# Fitting a nanobody to a Vibrio DUF4325 protein

A helical methionine near the C-terminus is the landmark of this site on the target, a DUF4325 domain-containing protein from Vibrio. The starting nanobody surrounds it with residues from its framework, CDR2 and CDR3. Every verdict on binding here is a prediction from a computed structure, and neither is measured.

Target sequence: MDLKMKTIDLKVLYGSMVFGRYRTDSEKSGEALREDHLVPLLNEDDDAITVKLNTSGLSSGFLEEAFGGLVRVHGFTKDELTERLSLLSEDRSDVIEDIWEYITEAQNYKAEKMLSM

Starting nanobody: EVQLVESGGGLVQPGGSLTLSCAASGFTFSSYSMAWYRQAPGKKRELVAGVYSRGTTIYMDSVKGRFTISRDNAKNSVYLQMNSLRAEDTAVYYCAALTFDPYDTVYWGQGTLVTVSS

Folding the sequences together gives this model.
């Protein structure tokens, strides 16, 4: 029995389709999801967050901005996110795998950028 | 007009300590990652330490355990506490502010000289 679970249901939030990387592309964009929903909940104490990936339009740009941007823009670490972020999909395990790849790549990019400057 | 102003450099003997400060203005400080770089004569500039916007830190192996980076978002400032200084730490130290978006925004300070001499 889960005592305290924070759930982001993409279909409830945005309907049947999301799209776009930035707010200038769409109010249902990866940037919008990150800034309006993911970050505020992750900034609350140690609660776990579940995201239901139950909509269409989960493009690489959307996903990388929403989830890779947690690392790039807000400084979350992969280890932190592994403990606090759960991703659910009925039929798209490939999307879940892609999200964790984007998180990993964002962490590597930040390290590489800092080292090469 | 973005400004990063370093201070606190000087001459110090080996084993000594210094605190570098960097005061920032002209951008939303809490949204940027901050870092200290250094460049010794005849060498390429290298990262010393960084602190991401959320507070996670990174250190080069050569300074771990001796240097501490910190930030104070209320004062728009980042600091580098340098302890157990060695001759090889002699360099001009630069404060940098950066994002990790496609535009690769980076701002640099003018630098402050640290000389460690016996």
């Amino acid at each position: 029995m889960d005592l305290k679970m924070k759930t982001i249901d993409l279909k409830v939030l945005y309907g049947s389709m999301v799209f776009g990387r930035y707010r200038t592309d769409s109010e249902k964009s990866g940037e919008a999801l990150r800034e309006d929903h993911l970050v505020p909940l992750l900034n609350e104490d140690d609660d776990a967050i579940t995201v239901k990936l139950n909509t269409s339009g989960l493009s690489s740009g959307f996903l990388e901005e929403a989830f890779g941007g947690l690392v790039r823009v807000h400084g979350f670490t992969k280890d932190e996110l592994t403990e606090r972020l759960s991703l659910l999909s009925e039929d798209r395990s490939d999307v879940i795998e892609d999200i964790w790849e984007y998180i990993t790549e964002a962490q590597n990019y930040k390290a590489e950028k800092m080292l090469s400057m | 007009e973005v400004q990063l102003v370093e201070s606190g450099g000087g001459l110090v003997q080996p084993g000594g300590s210094l605190t570098l400060s960097c005061a920032a203005s002209g951008f939303t400080f809490s949204s940027y990652s901050m870092a200290w770089y250094r460049q010794a004569p005849g060498k390429k500039r290298e990262l010393v330490a960084g602190v991401y916007s959320r507070g996670t830190t990174i250190y080069m192996d050569s300074v771990k355990g001796r240097f501490t980076i910190s930030r104070d978002n209320a004062k728009n400032s980042v600091y580098l506490q340098m302890n157990s200084l060695r001759a090889e730490d002699t360099a001009v130290y630069y404060c940098a502010a950066l994002t990790f978006d496609p535009y690769d925004t980076v701002y640099w300070g003018q630098g402050t000289l640290v000389t460690v001499s016996s």

Numbering is sequential along each chain, not by an antibody scheme, and the landmark is target M114. All mutations are in the nanobody. Each mutant is built from and compared with the current lead, initially the starting design.

## CDR2 and its surroundings

Problem: One mutant combines M34L, G50E and R54L. In CDR1, M34 grazes target M114. In CDR2, G50 has no steady partner, while R54 hydrogen-bonds to target N43, packs against H74, G75 and F76, and forms a salt bridge with E80 near the like-charged R84. What follows?

Solution: The trio is predicted to diminish binding sharply. No reliable pose emerges. Losing the arginine's polar contacts or crowding position 50 could each be responsible.

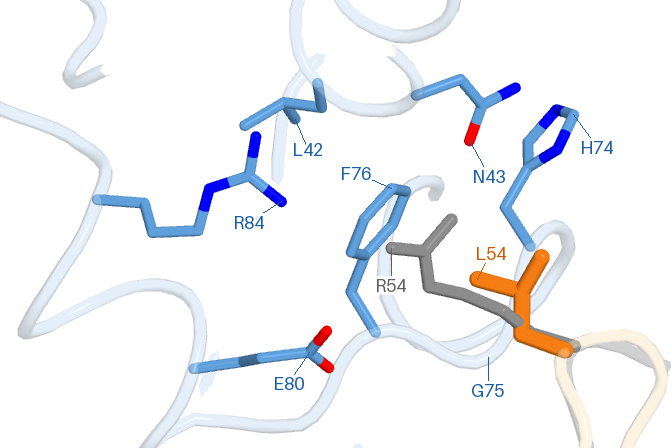
R54L is overlaid on the earlier pose near target N43, F76 and E80, with the old side chain gray, the new orange and target residues blue. The close-ups each come from a single predicted structure, whose polar contacts are dashed; some don't hold up in repeat predictions, and the text doesn't count them.

## The middle of CDR3

Problem: Binder P102 only brushes Y22, in a target loop. How does P102R fare?

Solution: It is predicted to boost binding and becomes the current lead. R102 rests against target Y22, and binder I58 gains contact with target M114. A long, positive side chain plausibly suits the aromatic ring.

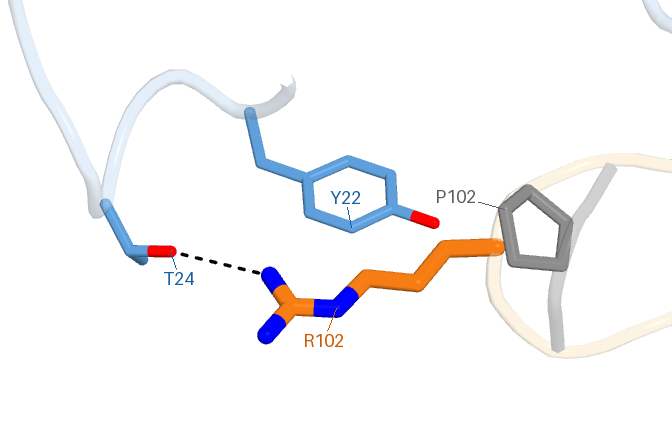
P102R appears beside target Y22 and T24, with the old binder overlaid on the new pose.

Problem: Binder F100 nestles among target R72, Y109, K110, K113 and M114, and its backbone hydrogen-bonds to R72. What does F100N do?

Solution: Asparagine is predicted to diminish binding greatly, leaving the pose uncertain. A small amide probably cannot replace a ring lying against methionine, tyrosine and the hydrocarbon stems of basic residues.

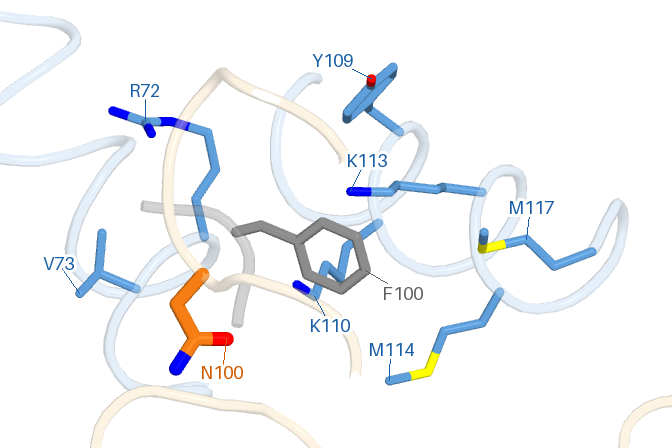
F100N is shown among target R72, Y109, K110, K113 and M114.

Problem: Binder R102 lies against target Y22. What happens with R102Y?

Solution: This mutation is predicted to diminish binding. Tyrosine only skims target Y22 and R72, and binder I58 loses target M114. The ring may lack arginine's useful flexibility or charge.

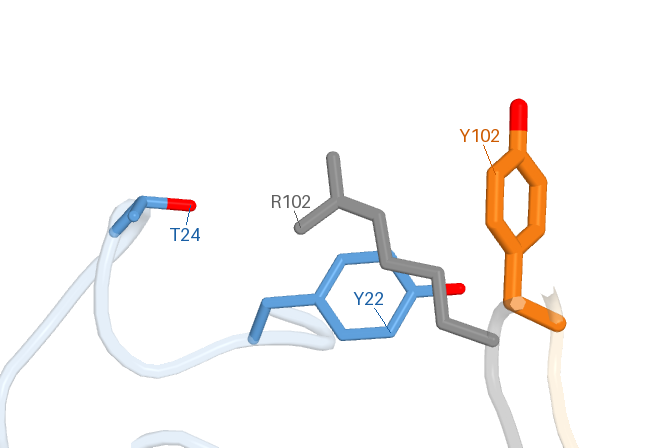
R102Y is shown near target Y22 and T24.

## Around target M114, R72 and V73

Problem: In the current lead, CDR2's G50 lightly touches target M114. How does G50Q compare?

Solution: Glutamine is predicted to diminish binding severely. No dependable pose reveals why, but there may be no room for a side chain.

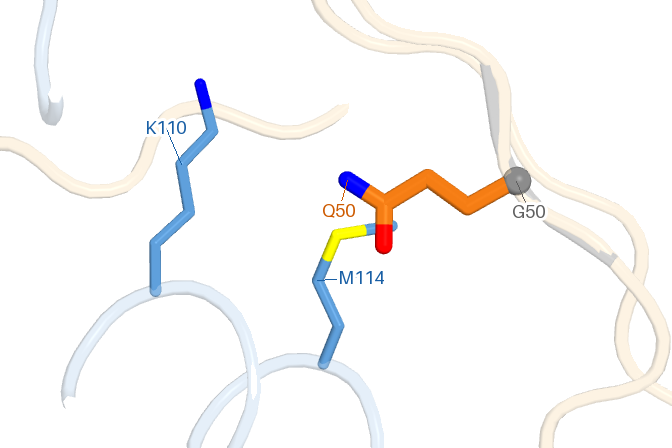
G50Q is overlaid on the earlier pose beside target K110 and M114.

Problem: Binder R54 engages target N43, H74 through F76 and E80, F100 sits between target R72 and the M114 helix, and D101 grazes target R72 and V73. What comes of R54A, F100W and D101M together?

Solution: They are predicted to diminish binding steeply, with no convincing pose. Lost arginine contacts, an oversized ring and the missing aspartate are all possible causes.

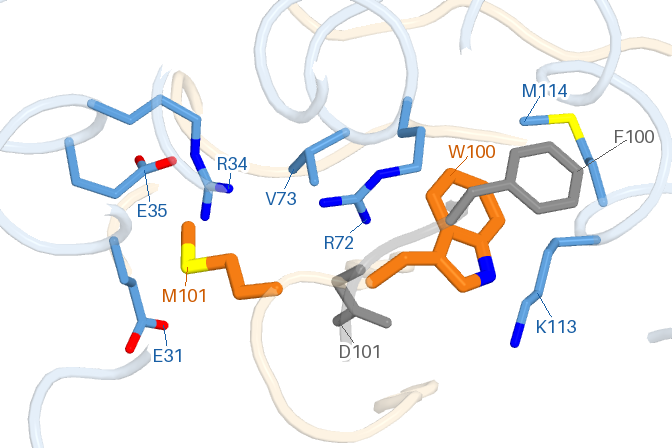
F100W and D101M are shown with target R72, V73, K113 and M114.

Problem: Binder S31, in CDR1, and T99 both skim target V73, while R102 leans on target Y22. What about S31Y, T99N and R102Y?

Solution: The combination is predicted to diminish binding. Y31 meets target H74, N99 grazes target R72 and V73, and Y102 packs against target Y22, but binder I58 loses target M114. R102Y, unfavorable alone, may explain the decline.

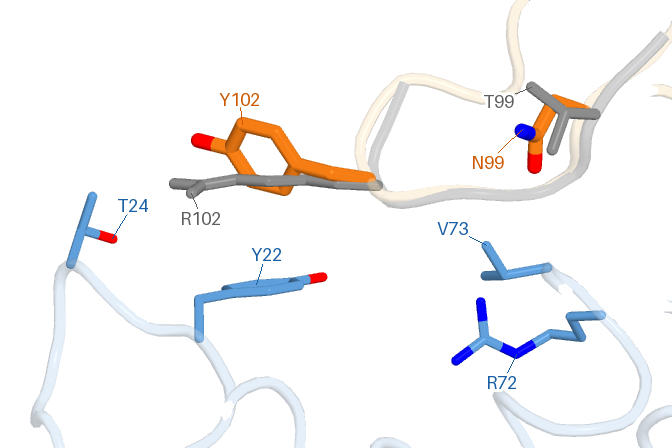
R102Y and T99N appear with target Y22, R72 and V73.

Problem: Binder D101 makes only glancing contact with target R72 and V73. What does D101M do alone?

Solution: It is predicted to diminish binding greatly. M101 packs against target V73 and its backbone hydrogen-bonds to target R72, while binder R102 gains a salt bridge to target E31. However, binder F100 loses target M114, suggesting that added contacts cannot repay disturbed central packing.

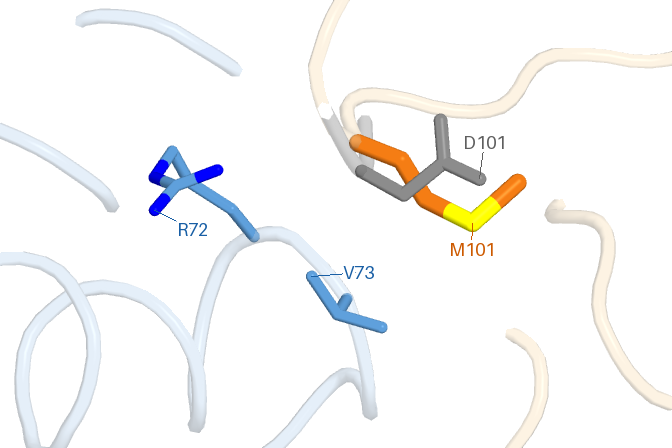
D101M is shown beside target R72 and V73.

Problem: CDR1's S33 just reaches target K110. What is the effect of S33A?

Solution: Alanine is predicted to boost binding and joins R102 in the current lead. It grazes target M114, binder L47 gains target L115, and binder I58 loses target M114. A methyl group may suit these nonpolar surroundings, though the contacts offer no clear explanation.

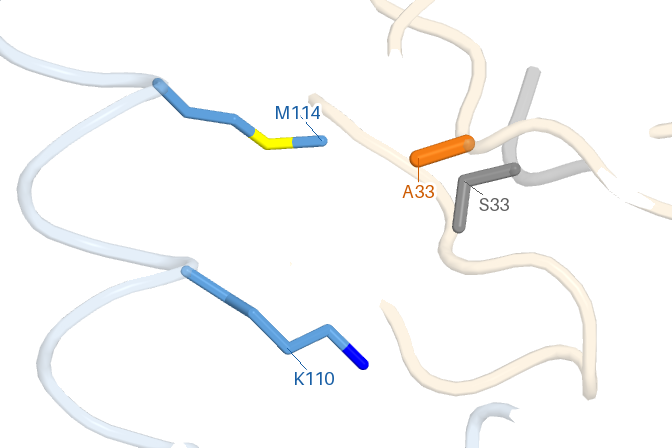
S33A is shown with target K110 and M114.

## CDR3 and the target's C-terminal stretch

Problem: Binder L98 packs against target K113, M114 and M117. How does L98E fare?

Solution: Glutamate is predicted to diminish binding sharply. It forms a salt bridge with target K113, but the pose shifts. Binder Y52 gains target V73 through G75, while framework Y37 and R45 lose their hold on target M114 and M117. A charge probably fits poorly between the methionines.

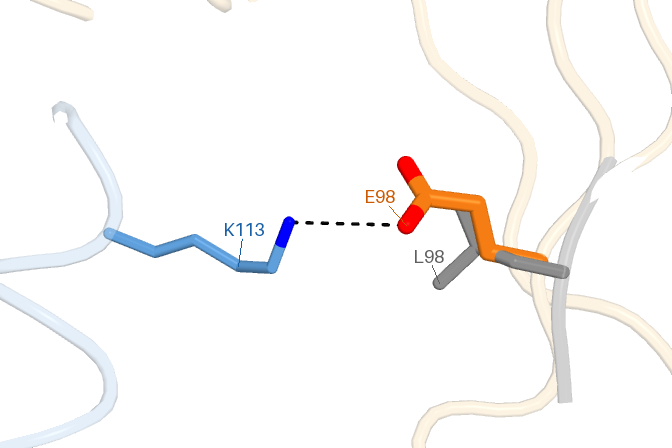
L98E appears beside target K113, with the old binder overlaid on the new pose.

Problem: Binder D101 still only brushes target R72 and V73. What follows from D101P?

Solution: Proline is predicted to diminish binding severely, and no trustworthy pose remains. Since methionine also fares badly, aspartate may support the loop's shape or complement target R72's charge.

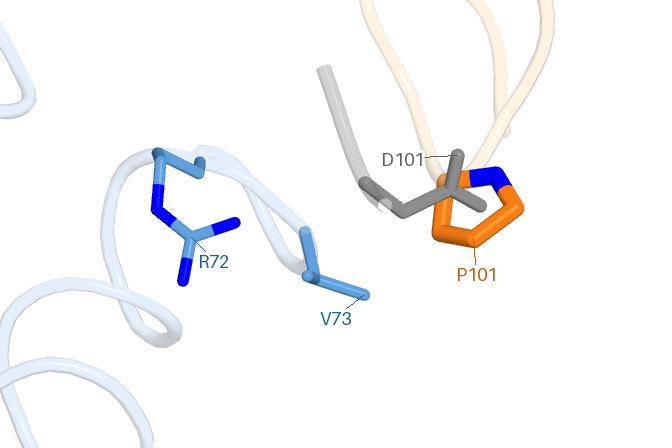
D101P is overlaid on the earlier pose near target R72 and V73.

Problem: Binder T99 hydrogen-bonds through its backbone to target K113, which T105 grazes, and R102 contacts target Y22. What do T99S, R102P and T105I do?

Solution: Together they are predicted to diminish binding greatly. None of the new residues holds a steady contact. Binder T56 gains target T77 and D101 pairs with target R72, but F100 loses that arginine and L98 loses target K113. CDR3 seems to sit differently, with no single mutation clearly responsible.

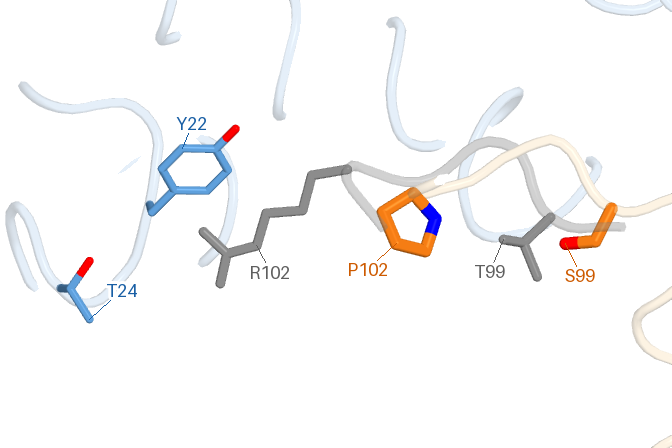
R102P and T99S are shown with target Y22 and T24.

Problem: CDR2's S53 skims target H74 and G75, and binder L98 contacts target K113, M114 and M117. Binder D104 hydrogen-bonds to target Y109 and meets K113 through packing and a salt bridge. How do S53T, L98I and D104E fare?

Solution: This mutant is predicted to boost binding, and all three mutations enter the current lead. T53 hydrogen-bonds to target H74's backbone, and I98 retains both methionines. E104 keeps the bond to target Y109 and trades the salt bridge for a hydrogen bond from its backbone to K113. The new bonds may help, but no mutation can be credited individually.

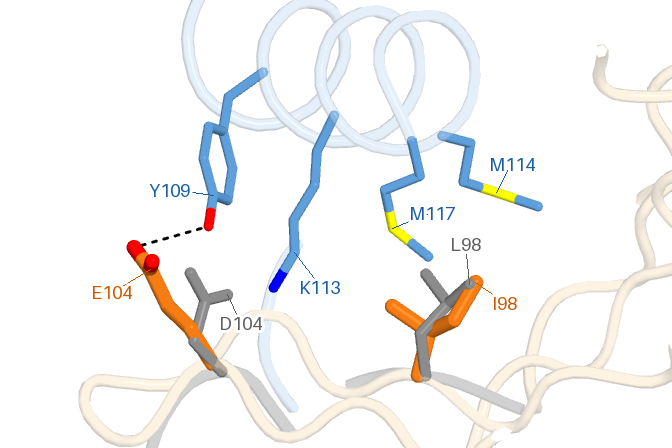
L98I and D104E appear with target Y109, K113, M114 and M117.

Problem: CDR2's T56 grazes target T77, binder I98 touches target M114 and M117, and V106 also meets M117. What about T56S, I98M and V106T?

Solution: Predicted binding is essentially unchanged, so the current lead stays. All three positions keep their partners, suggesting tolerance of modest changes. Binder I58 gains target A111, while R54 loses its bond to target N43.

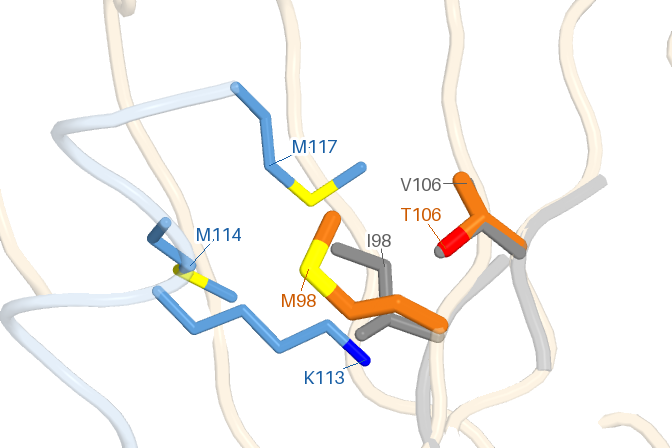
I98M and V106T are shown with target K113, M114 and M117.

## Beside target Y22 and M114

Problem: Binder R102 still rests on target Y22. What does R102L do?

Solution: Leucine is predicted to diminish binding steeply. It also packs against Y22, so that contact cannot explain the difference. Arginine's charge or reach may matter, consistent with its advantage over proline and tyrosine.

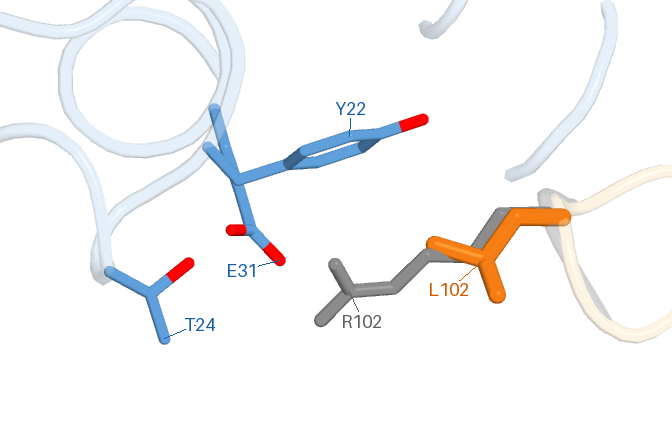
R102L is shown near target Y22, T24 and E31.

Problem: Binder G50 remains in faint contact with target M114. How does G50I fare?

Solution: This mutation is predicted to diminish binding greatly, with no reliable pose. Polar and nonpolar replacements both fare badly, suggesting a need for glycine's small size or backbone freedom.

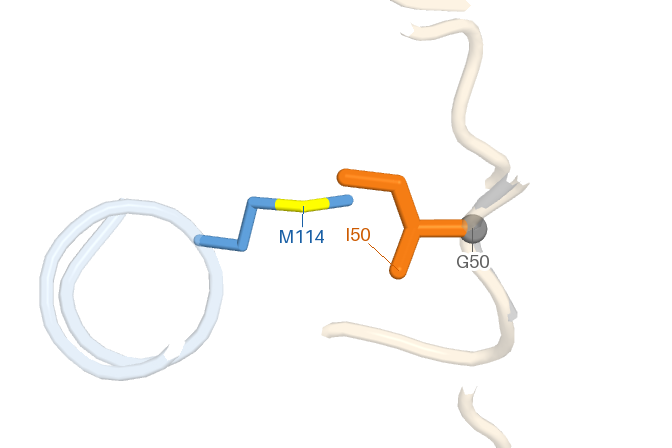
G50I is overlaid on the earlier pose beside target M114.

## The whole interface

The best design carries S33A, S53T, L98I, P102R and D104E. Together they are predicted to boost binding greatly over the start, and the interface is modelled with confidence.

Final nanobody: EVQLVESGGGLVQPGGSLTLSCAASGFTFSSYAMAWYRQAPGKKRELVAGVYTRGTTIYMDSVKGRFTISRDNAKNSVYLQMNSLRAEDTAVYYCAAITFDRYETVYWGQGTLVTVSS

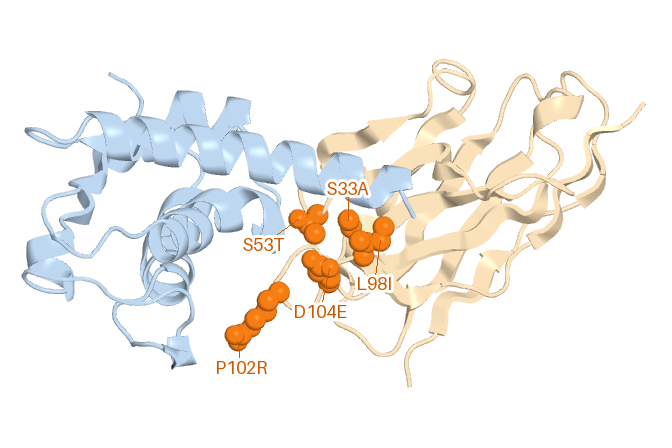
The final complex shows the target in pale blue, the binder in pale orange and side chains that differ from the start as orange spheres.

The predictions favor a nonpolar cradle for target M114, L115 and M117. Binder F100 supplies a central aromatic ring and position 98 a hydrophobic side chain, supported by L47, Y52, I58, M60, V106 and W108. Framework Y37 and R45 secure the target's backbone, while glycine at 50 and alanine at 33 are favored beside M114.

Around that core, the favored binder has arginine at 102 against target Y22 and aspartate at 101, despite its sparse contacts. It also keeps R54 facing target N43 and E80, with T53 and E104 as hydrogen-bonding partners, although these three positions are varied only in combinations.

The predictions argue against a side chain at 50, a negative charge at 98, a small polar residue at 100 and uncharged replacements at 101 or 102. They also disfavor new contacts that come at the expense of the grip on the target's methionines.